Designing a minibinder for an archaeal AsnC/Lrp ligand-binding domain

The target is the ligand-binding domain of an AsnC/Lrp transcription regulator from an unclassified Candidatus Bathyarchaeota organism: MTVAYVLAKVEAGKDEEVLKEVKKISGVQYAVPTYGMFDLHVEASFDTMDELDQFVFEKIRRIHGIRETVTLVAFRGI

The starting binder is a helical miniprotein of 76 residues: MDREQAMVLISAIVIRRWGESGLSADEKVERFISNEKLVSSFREQLVEQGLVSESMSLDEAKELARELILMVFPPQ

Co-folded model of the target and the binder:
Amino acid sequence: MTVAYVLAKVEAGKDEEVLKEVKKISGVQYAVPTYGMFDLHVEASFDTMDELDQFVFEKIRRIHGIRETVTLVAFRGI
Amino acid sequence: MDREQAMVLISAIVIRRWGESGLSADEKVERFISNEKLVSSFREQLVEQGLVSESMSLDEAKELARELILMVFPPQ
């Protein structure tokens, strides 16, 4: 099992909409606002690296209102 | 060092422990740095991820944790 941890910057005024959309993505276990240098923290887990890559490079970035992401990949949960 | 990836790492640790607690960022820092097992685990994960040298001391890890937590979670 592979885990992606993501911090995201979110466009002003779209925090709730983005959070709602992120929680719909398959594999997302946890998504919470951080209210600091970044706006959102997301944790997602996948059985394959292909699924993880799709999440990191396609699915999360396609959400309207996400401006920037930083991702850490781990083989197991922290 | 890639400080943004270190921010993601510490964010994950802090949120799992105190994400729903209502603690301020300063209280999260105090809880984190006073727990030497947690600081040691954080340092080891930083090394494993290639973010810091194996030579990083526990005191250096405490100072990094303080800085990063205050960046991710604003003091209130």

The site spans a face of the target's strands, including Y5, L7, Y30, V32, H41, E43, V70 and L72, together with loop residues T34 to F38, R76 and I78. The binder lays helix 1 across the strands, with helices 3 and 4 alongside. Every structure and change in binding described here is computed, not measured. Each mutant is built on and compared with the template, meaning the best design so far, and all substitutions are in the binder.

1. Q: In helix 1, E4 rests against target V70 and A12 against target Y5. Is E4M with A12Q a predicted upgrade? A: No, a large downgrade, and the template stays. The mutant cannot be placed reliably on the target, so its contacts are unknown. Glutamine may be too big for the space beside target Y5, but the two substitutions cannot be judged separately.

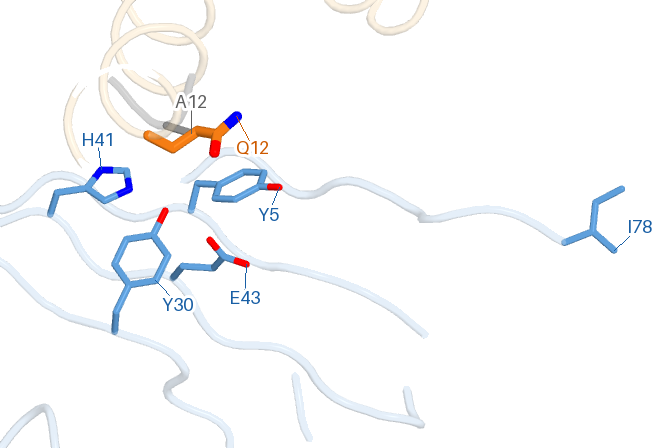
A12Q near target Y5, Y30, H41, E43 and I78, with the old side chain gray, the new one orange and target residues blue. In every panel, a dashed line is a polar contact in that particular model; only those that persist from model to model count as bonds in the text.

2. Q: R16 in helix 1 forms a salt bridge with target E43, while F73 in helix 4 grazes target T34. What would you expect from R16H with F73S? A: Expect weaker binding, likely, so neither is kept. H16 lies against target E43 and hydrogen-bonds to it, and S73 only skims target Y35 and G36. The cost could come from losing the charge pair, or from removing a large ring that may support helix 4.

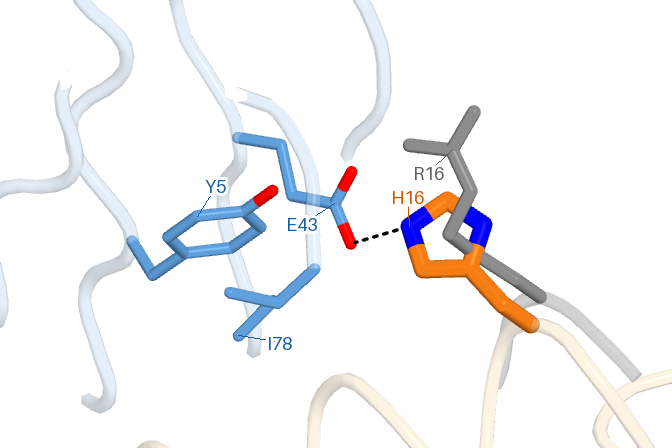
R16H beside target Y5, E43 and I78.

3. Q: In helix 1, I13 packs against target I78, and I15 against target Y30, V32 and H41. Suppose I13F and I15V were introduced. What would happen to binding? A: It is predicted to improve, and this mutant becomes the template. Both residues keep their partners. Elsewhere, binder E20 now meets target V32, and binder Q49 hydrogen-bonds to the backbone of target V73. A broader hydrophobic surface at 13 and a trimmer one at 15 may seat the helix better, though neither can take sole credit.

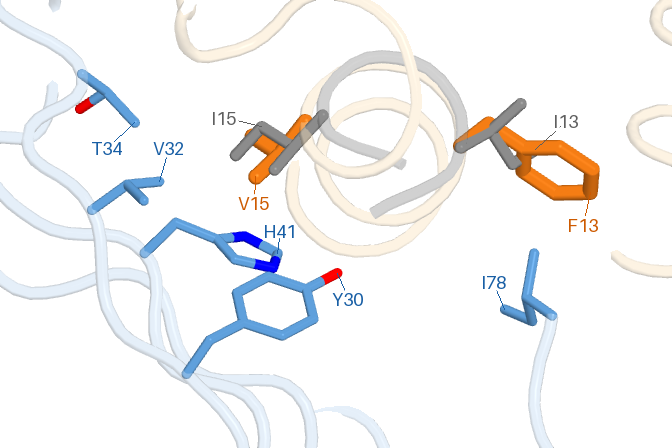
I13F and I15V with target Y30, V32, T34, H41 and I78.

4. Q: Helix 1 touches target V70 through E4 and target I78 through F13. Is the E4R, F13S mutant predicted to be the better binder? A: No, predicted far worse, and it is dropped. R4 still lies on target V70, but S13 makes no lasting contact, and the bond from binder Q49 to target V73 disappears. Uncovering the hydrophobic target I78 is a plausible cause, although the charge reversal at 4 may contribute.

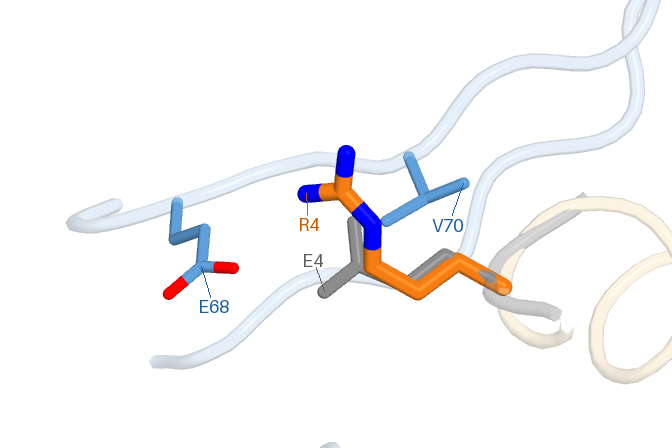
E4R near target E68 and V70.

5. Q: M7 in helix 1 lies against target M37 and F38, and V15 against target Y30, V32 and H41. Is M7V with V15K deleterious? A: Yes, severely so in the prediction, and the template stands. No trustworthy binding arrangement emerges. Lysine would bring a charge into a largely nonpolar patch, while valine at 7 may be too short to reach the target's loop. Either could be responsible.

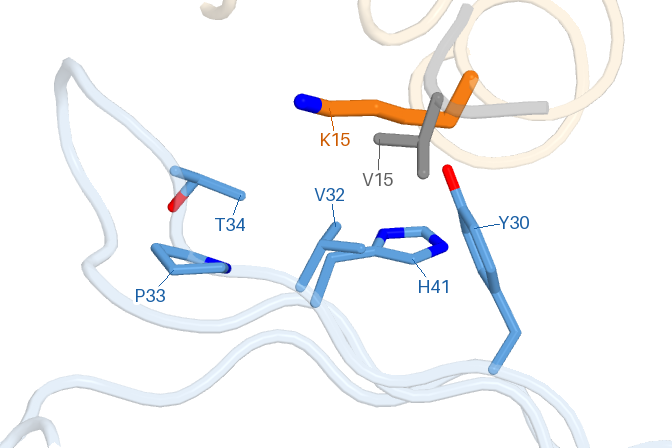
V15K among target Y30, V32, P33, T34 and H41.

6. Q: L9 in helix 1 contacts target L72, and V72 in helix 4 contacts target T34. Is binding lost with L9M and V72S? A: Yes, predicted binding declines, so both are discarded. M9 keeps its partner, but S72 only brushes target T34, G36 and M37. Binder V15 also loses target V32, while binder A12 and R16 gain packing on target I78 and E43, respectively. Serine probably offers too little hydrophobic bulk beside the target's loop.

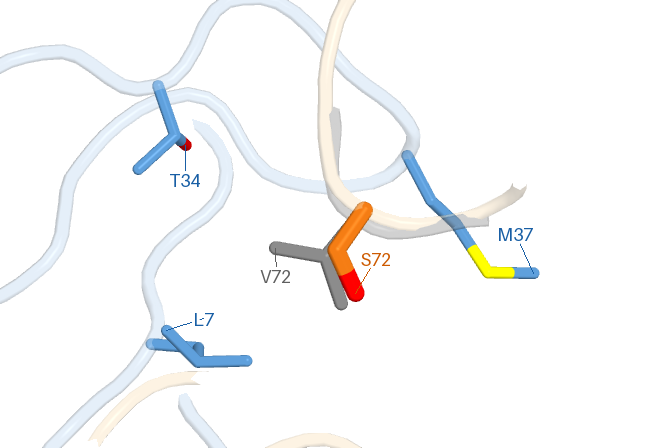
V72S near target L7, T34 and M37.

7. Q: Q45 in helix 3 just reaches target I78, and P74, in the tail after helix 4, lies on target Y35. Is Q45N with P74G a predicted upgrade? A: Yes, an upgrade, and both enter the template. The new residues make only light contact, N45 with target R76 and I78, and G74 with target Y35, G36 and M37. The gains are nearby: binder V72 forms a backbone-to-backbone hydrogen bond with target G36, and binder Q76 settles on target G36 and M37. Replacing rigid proline with flexible glycine may let the tail follow the target's loop, though Q45N could also matter.

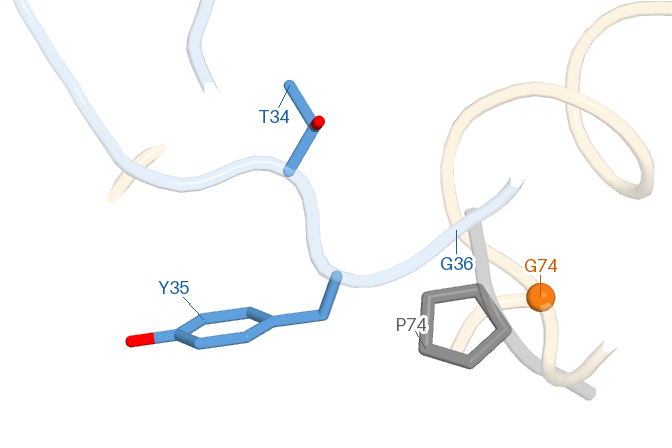
P74G alongside target T34, Y35 and G36.

8. Q: Q5 in helix 1 hydrogen-bonds to the backbone of target T71, while loop residue N35 has no regular partner on the target. What would you expect from Q5K with N35D? A: Expect roughly unchanged binding, which leaves the template in place. K5 gives up the hydrogen bond and leans on target L72, and D35 stays out of contact. Packing by lysine's hydrocarbon stem may offset the lost bond.

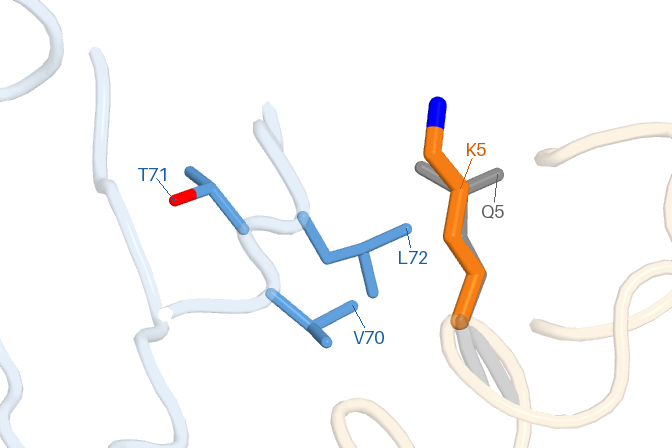
Q5K next to target V70, T71 and L72.

9. Q: S34 in helix 2 lies off the interface, and E48 in helix 3 forms a salt bridge with target R76. Suppose S34G and E48L were introduced. What would happen? A: Probably little change in predicted binding, and neither is adopted. G34 remains away from the target, and L48 hardly meets target R76. The bridge seems dispensable, perhaps because charge pairs at an interface's edge compete with water.

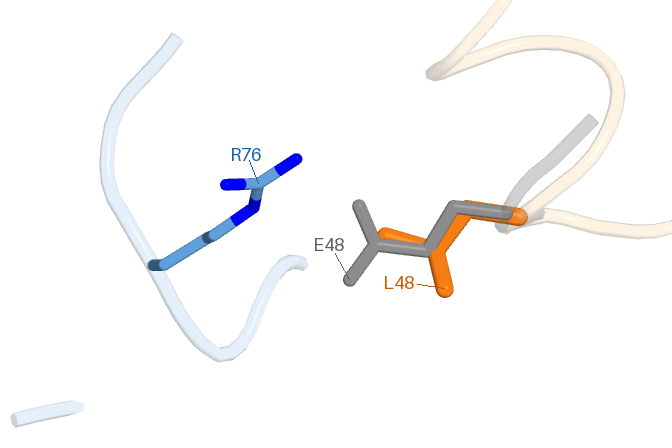
E48L beside target R76.

10. Q: R16 in helix 1 pairs with target E43, and G19 in the following loop skims target Y30 and V32. Is the R16Q, G19S mutant predicted to be the better binder? A: No, predicted comparable, so the template holds. Q16 hydrogen-bonds to target E43 and touches target I78, while S19 packs on target V32 and binder E20 loses that contact. A positive charge at 16 thus appears optional, which suggests that mutant 2 suffered from histidine's shape or from F73S.

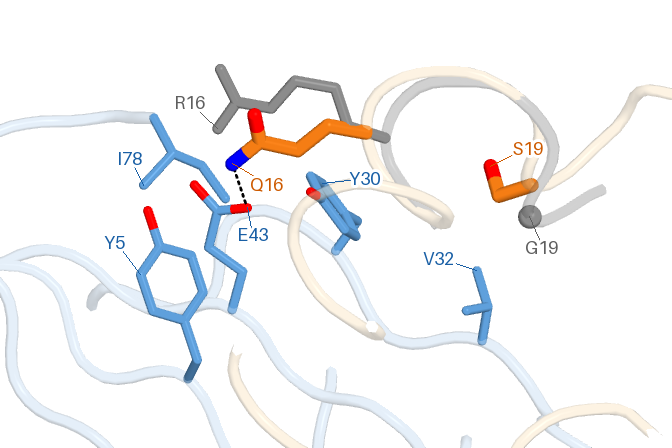
R16Q and G19S with target Y5, Y30, V32, E43 and I78.

11. Q: In helix 1, S11 sits against target L7 and hydrogen-bonds to target H41, while F13 covers target I78. Is S11Y with F13H deleterious? A: Yes, the predicted loss is large, and both are rejected. Y11 contacts target L7, T34 and H41 and bonds to the backbone of target Y35, but the bond to H41 is gone. H13 scarcely reaches target I78. Target M37 switches its backbone bond from binder M71 to V72, and binder E20 leaves target V32. Despite its added contacts, tyrosine may crowd the interface, and polar histidine may cover I78 poorly.

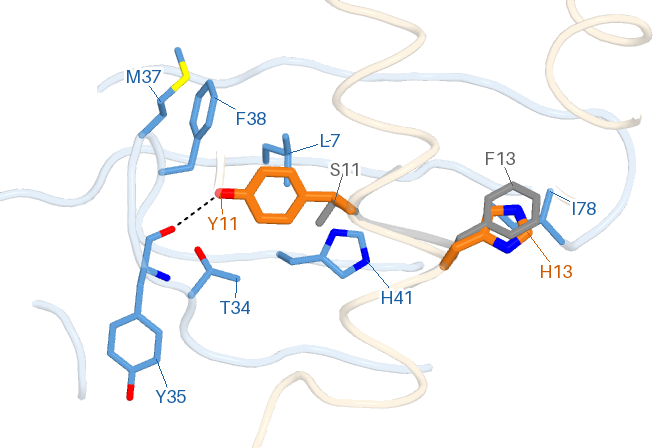
S11Y and F13H with target L7, T34, Y35, M37, F38, H41 and I78.

12. Q: M7 in helix 1 meets target M37 and F38, while loop residue L51 has no steady partner. Is binding lost with M7F and L51F? A: No, it is predicted to be preserved, and the template is unchanged. F7 keeps both partners, and F51 grazes target L72. Small gains and losses nearby, including target M37 again bonding to binder V72 instead of M71, seem to cancel. Position 7 apparently accepts another large hydrophobic residue.

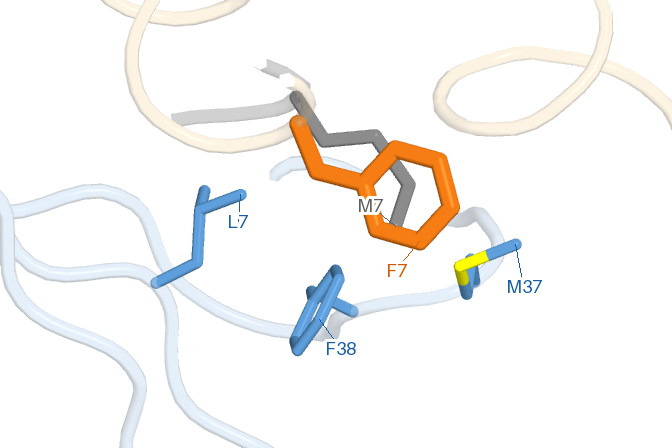
M7F near target L7, M37 and F38.

13. Q: In helix 1, E4 lies on target V70 and F13 on target I78. Is E4F with F13Y a predicted upgrade? A: No, more of a sidegrade, and it is not kept. F4 touches target V70 and F38, while binder M7 loses F38, so that contact may simply change hands. Y13 stays on target I78, whose backbone gains a hydrogen bond from binder R17. Tyrosine probably serves because it retains phenylalanine's ring.

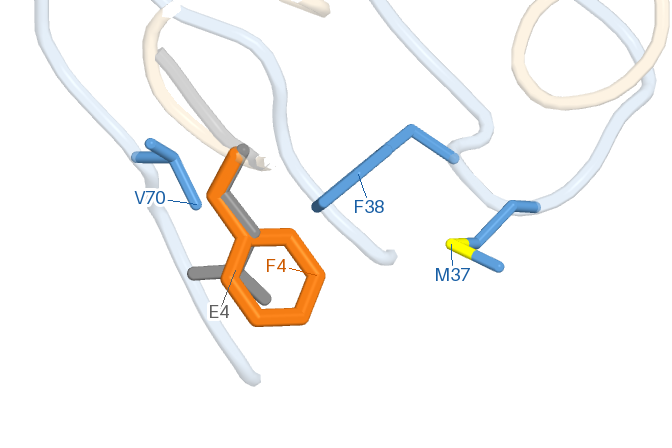
E4F with target M37, F38 and V70.

14. Q: A12 in helix 1 faces target Y5. V72 in helix 4 packs against target L7 and T34 and shares a backbone bond with target G36. What would you expect from A12S with V72A? A: Expect much weaker binding, so the template remains. S12 still meets target Y5, but A72 loses the backbone bond and only grazes target T34, G36, M37 and F38. As in mutant 6, shrinking residue 72 probably leaves a gap. A hydroxyl at 12 may add to the cost.

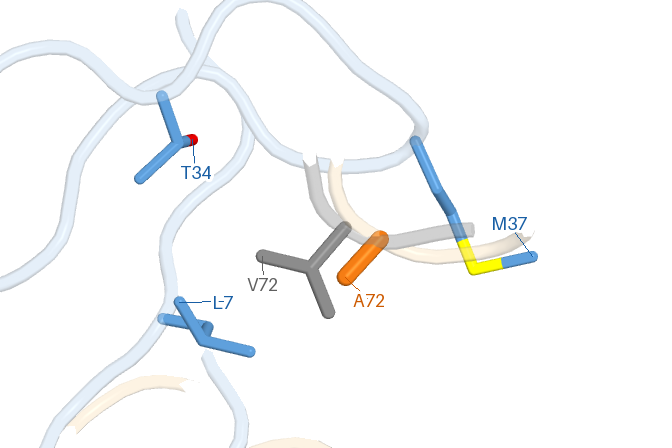
V72A near target L7, T34 and M37.

15. Q: Q5 in helix 1 bonds to the backbone of target T71, and V72 in helix 4 engages target L7, T34 and G36. Suppose Q5K and V72L were introduced. What would happen? A: Probably little change at all in modelled binding, and neither is carried forward. K5 again rests on target L72. Binder L72 takes over packing on target F38 from binder M7, and the backbone bond with target M37 from binder M71. Since Q5K also appeared in the neutral mutant 8, leucine seems tolerated, perhaps because it supplies bulk that serine and alanine lack.

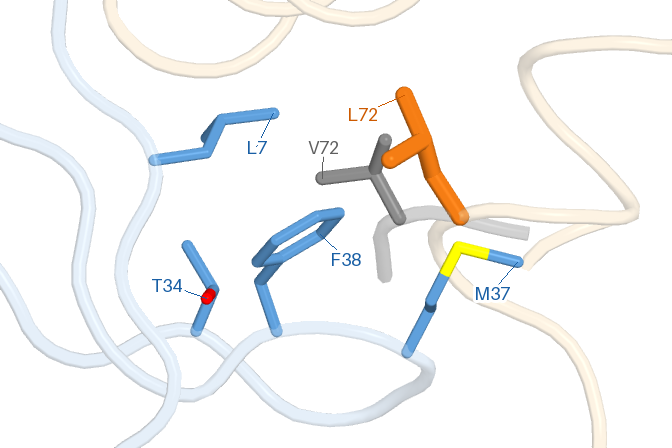
V72L with target L7, T34, M37 and F38.

16. Q: F13 in helix 1 covers target I78, while N45 in helix 3 lightly touches target R76 and I78. Is the F13T, N45H mutant predicted to be the better binder? A: No, predicted worse, and it is set aside. T13 makes only glancing contact with target I78, which binder H45 and L9 now pack against. They apparently cannot make up for the lost ring, although N45H may carry its own cost.

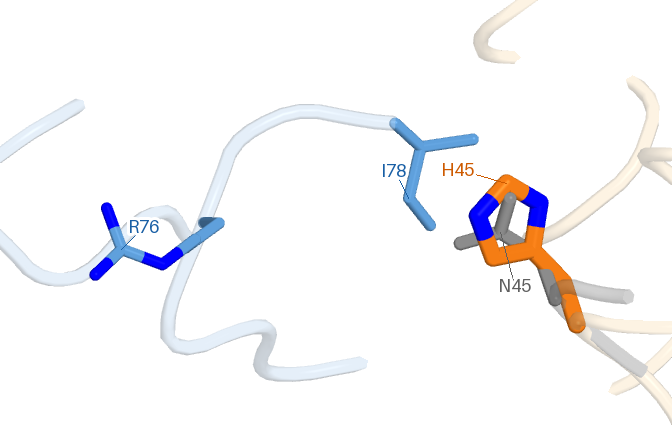
N45H beside target R76 and I78.

The best design is mutant 7, which carries I13F, I15V, Q45N and P74G. It has a confidently modelled interface and is predicted to bind far better than the starting design.

Its sequence is: MDREQAMVLISAFVVRRWGESGLSADEKVERFISNEKLVSSFRENLVEQGLVSESMSLDEAKELARELILMVFGPQ

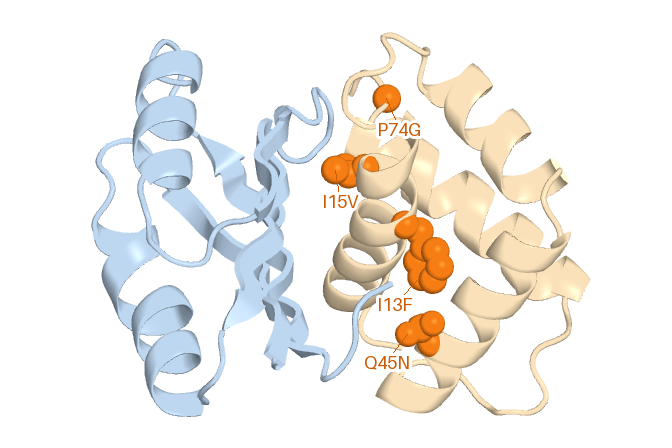
The final complex, with the target pale blue, the binder pale orange and side chains that differ from the start as orange spheres.

Because substitutions came in pairs, the preferences at single positions are inferences. The predictions favor a binder whose helix 1 covers the target's strands with close-fitting, mostly hydrophobic residues. Binder V8, never varied, lies on target Y5, L7, V70 and L72. Beside it, the favored designs keep a small serine at 11 to bond with target H41, alanine at 12 against target Y5, and valine at 15 against target Y30, V32 and H41. They place phenylalanine or tyrosine at 13 over target I78, and arginine or glutamine at 16 toward target E43.

Along the target's T34 to F38 loop, the predictions favor methionine or phenylalanine at binder position 7, valine or leucine at 72, and backbone hydrogen bonds from the end of helix 4, with glycine at 74 possibly helping the tail fit. Binder positions 5 and 48 look forgiving. The substitutions to avoid, going by the company they keep in weaker predictions, are small or polar residues at 13 and 72, a bulky ring at 11, larger polar residues at 12, and lysine at 15.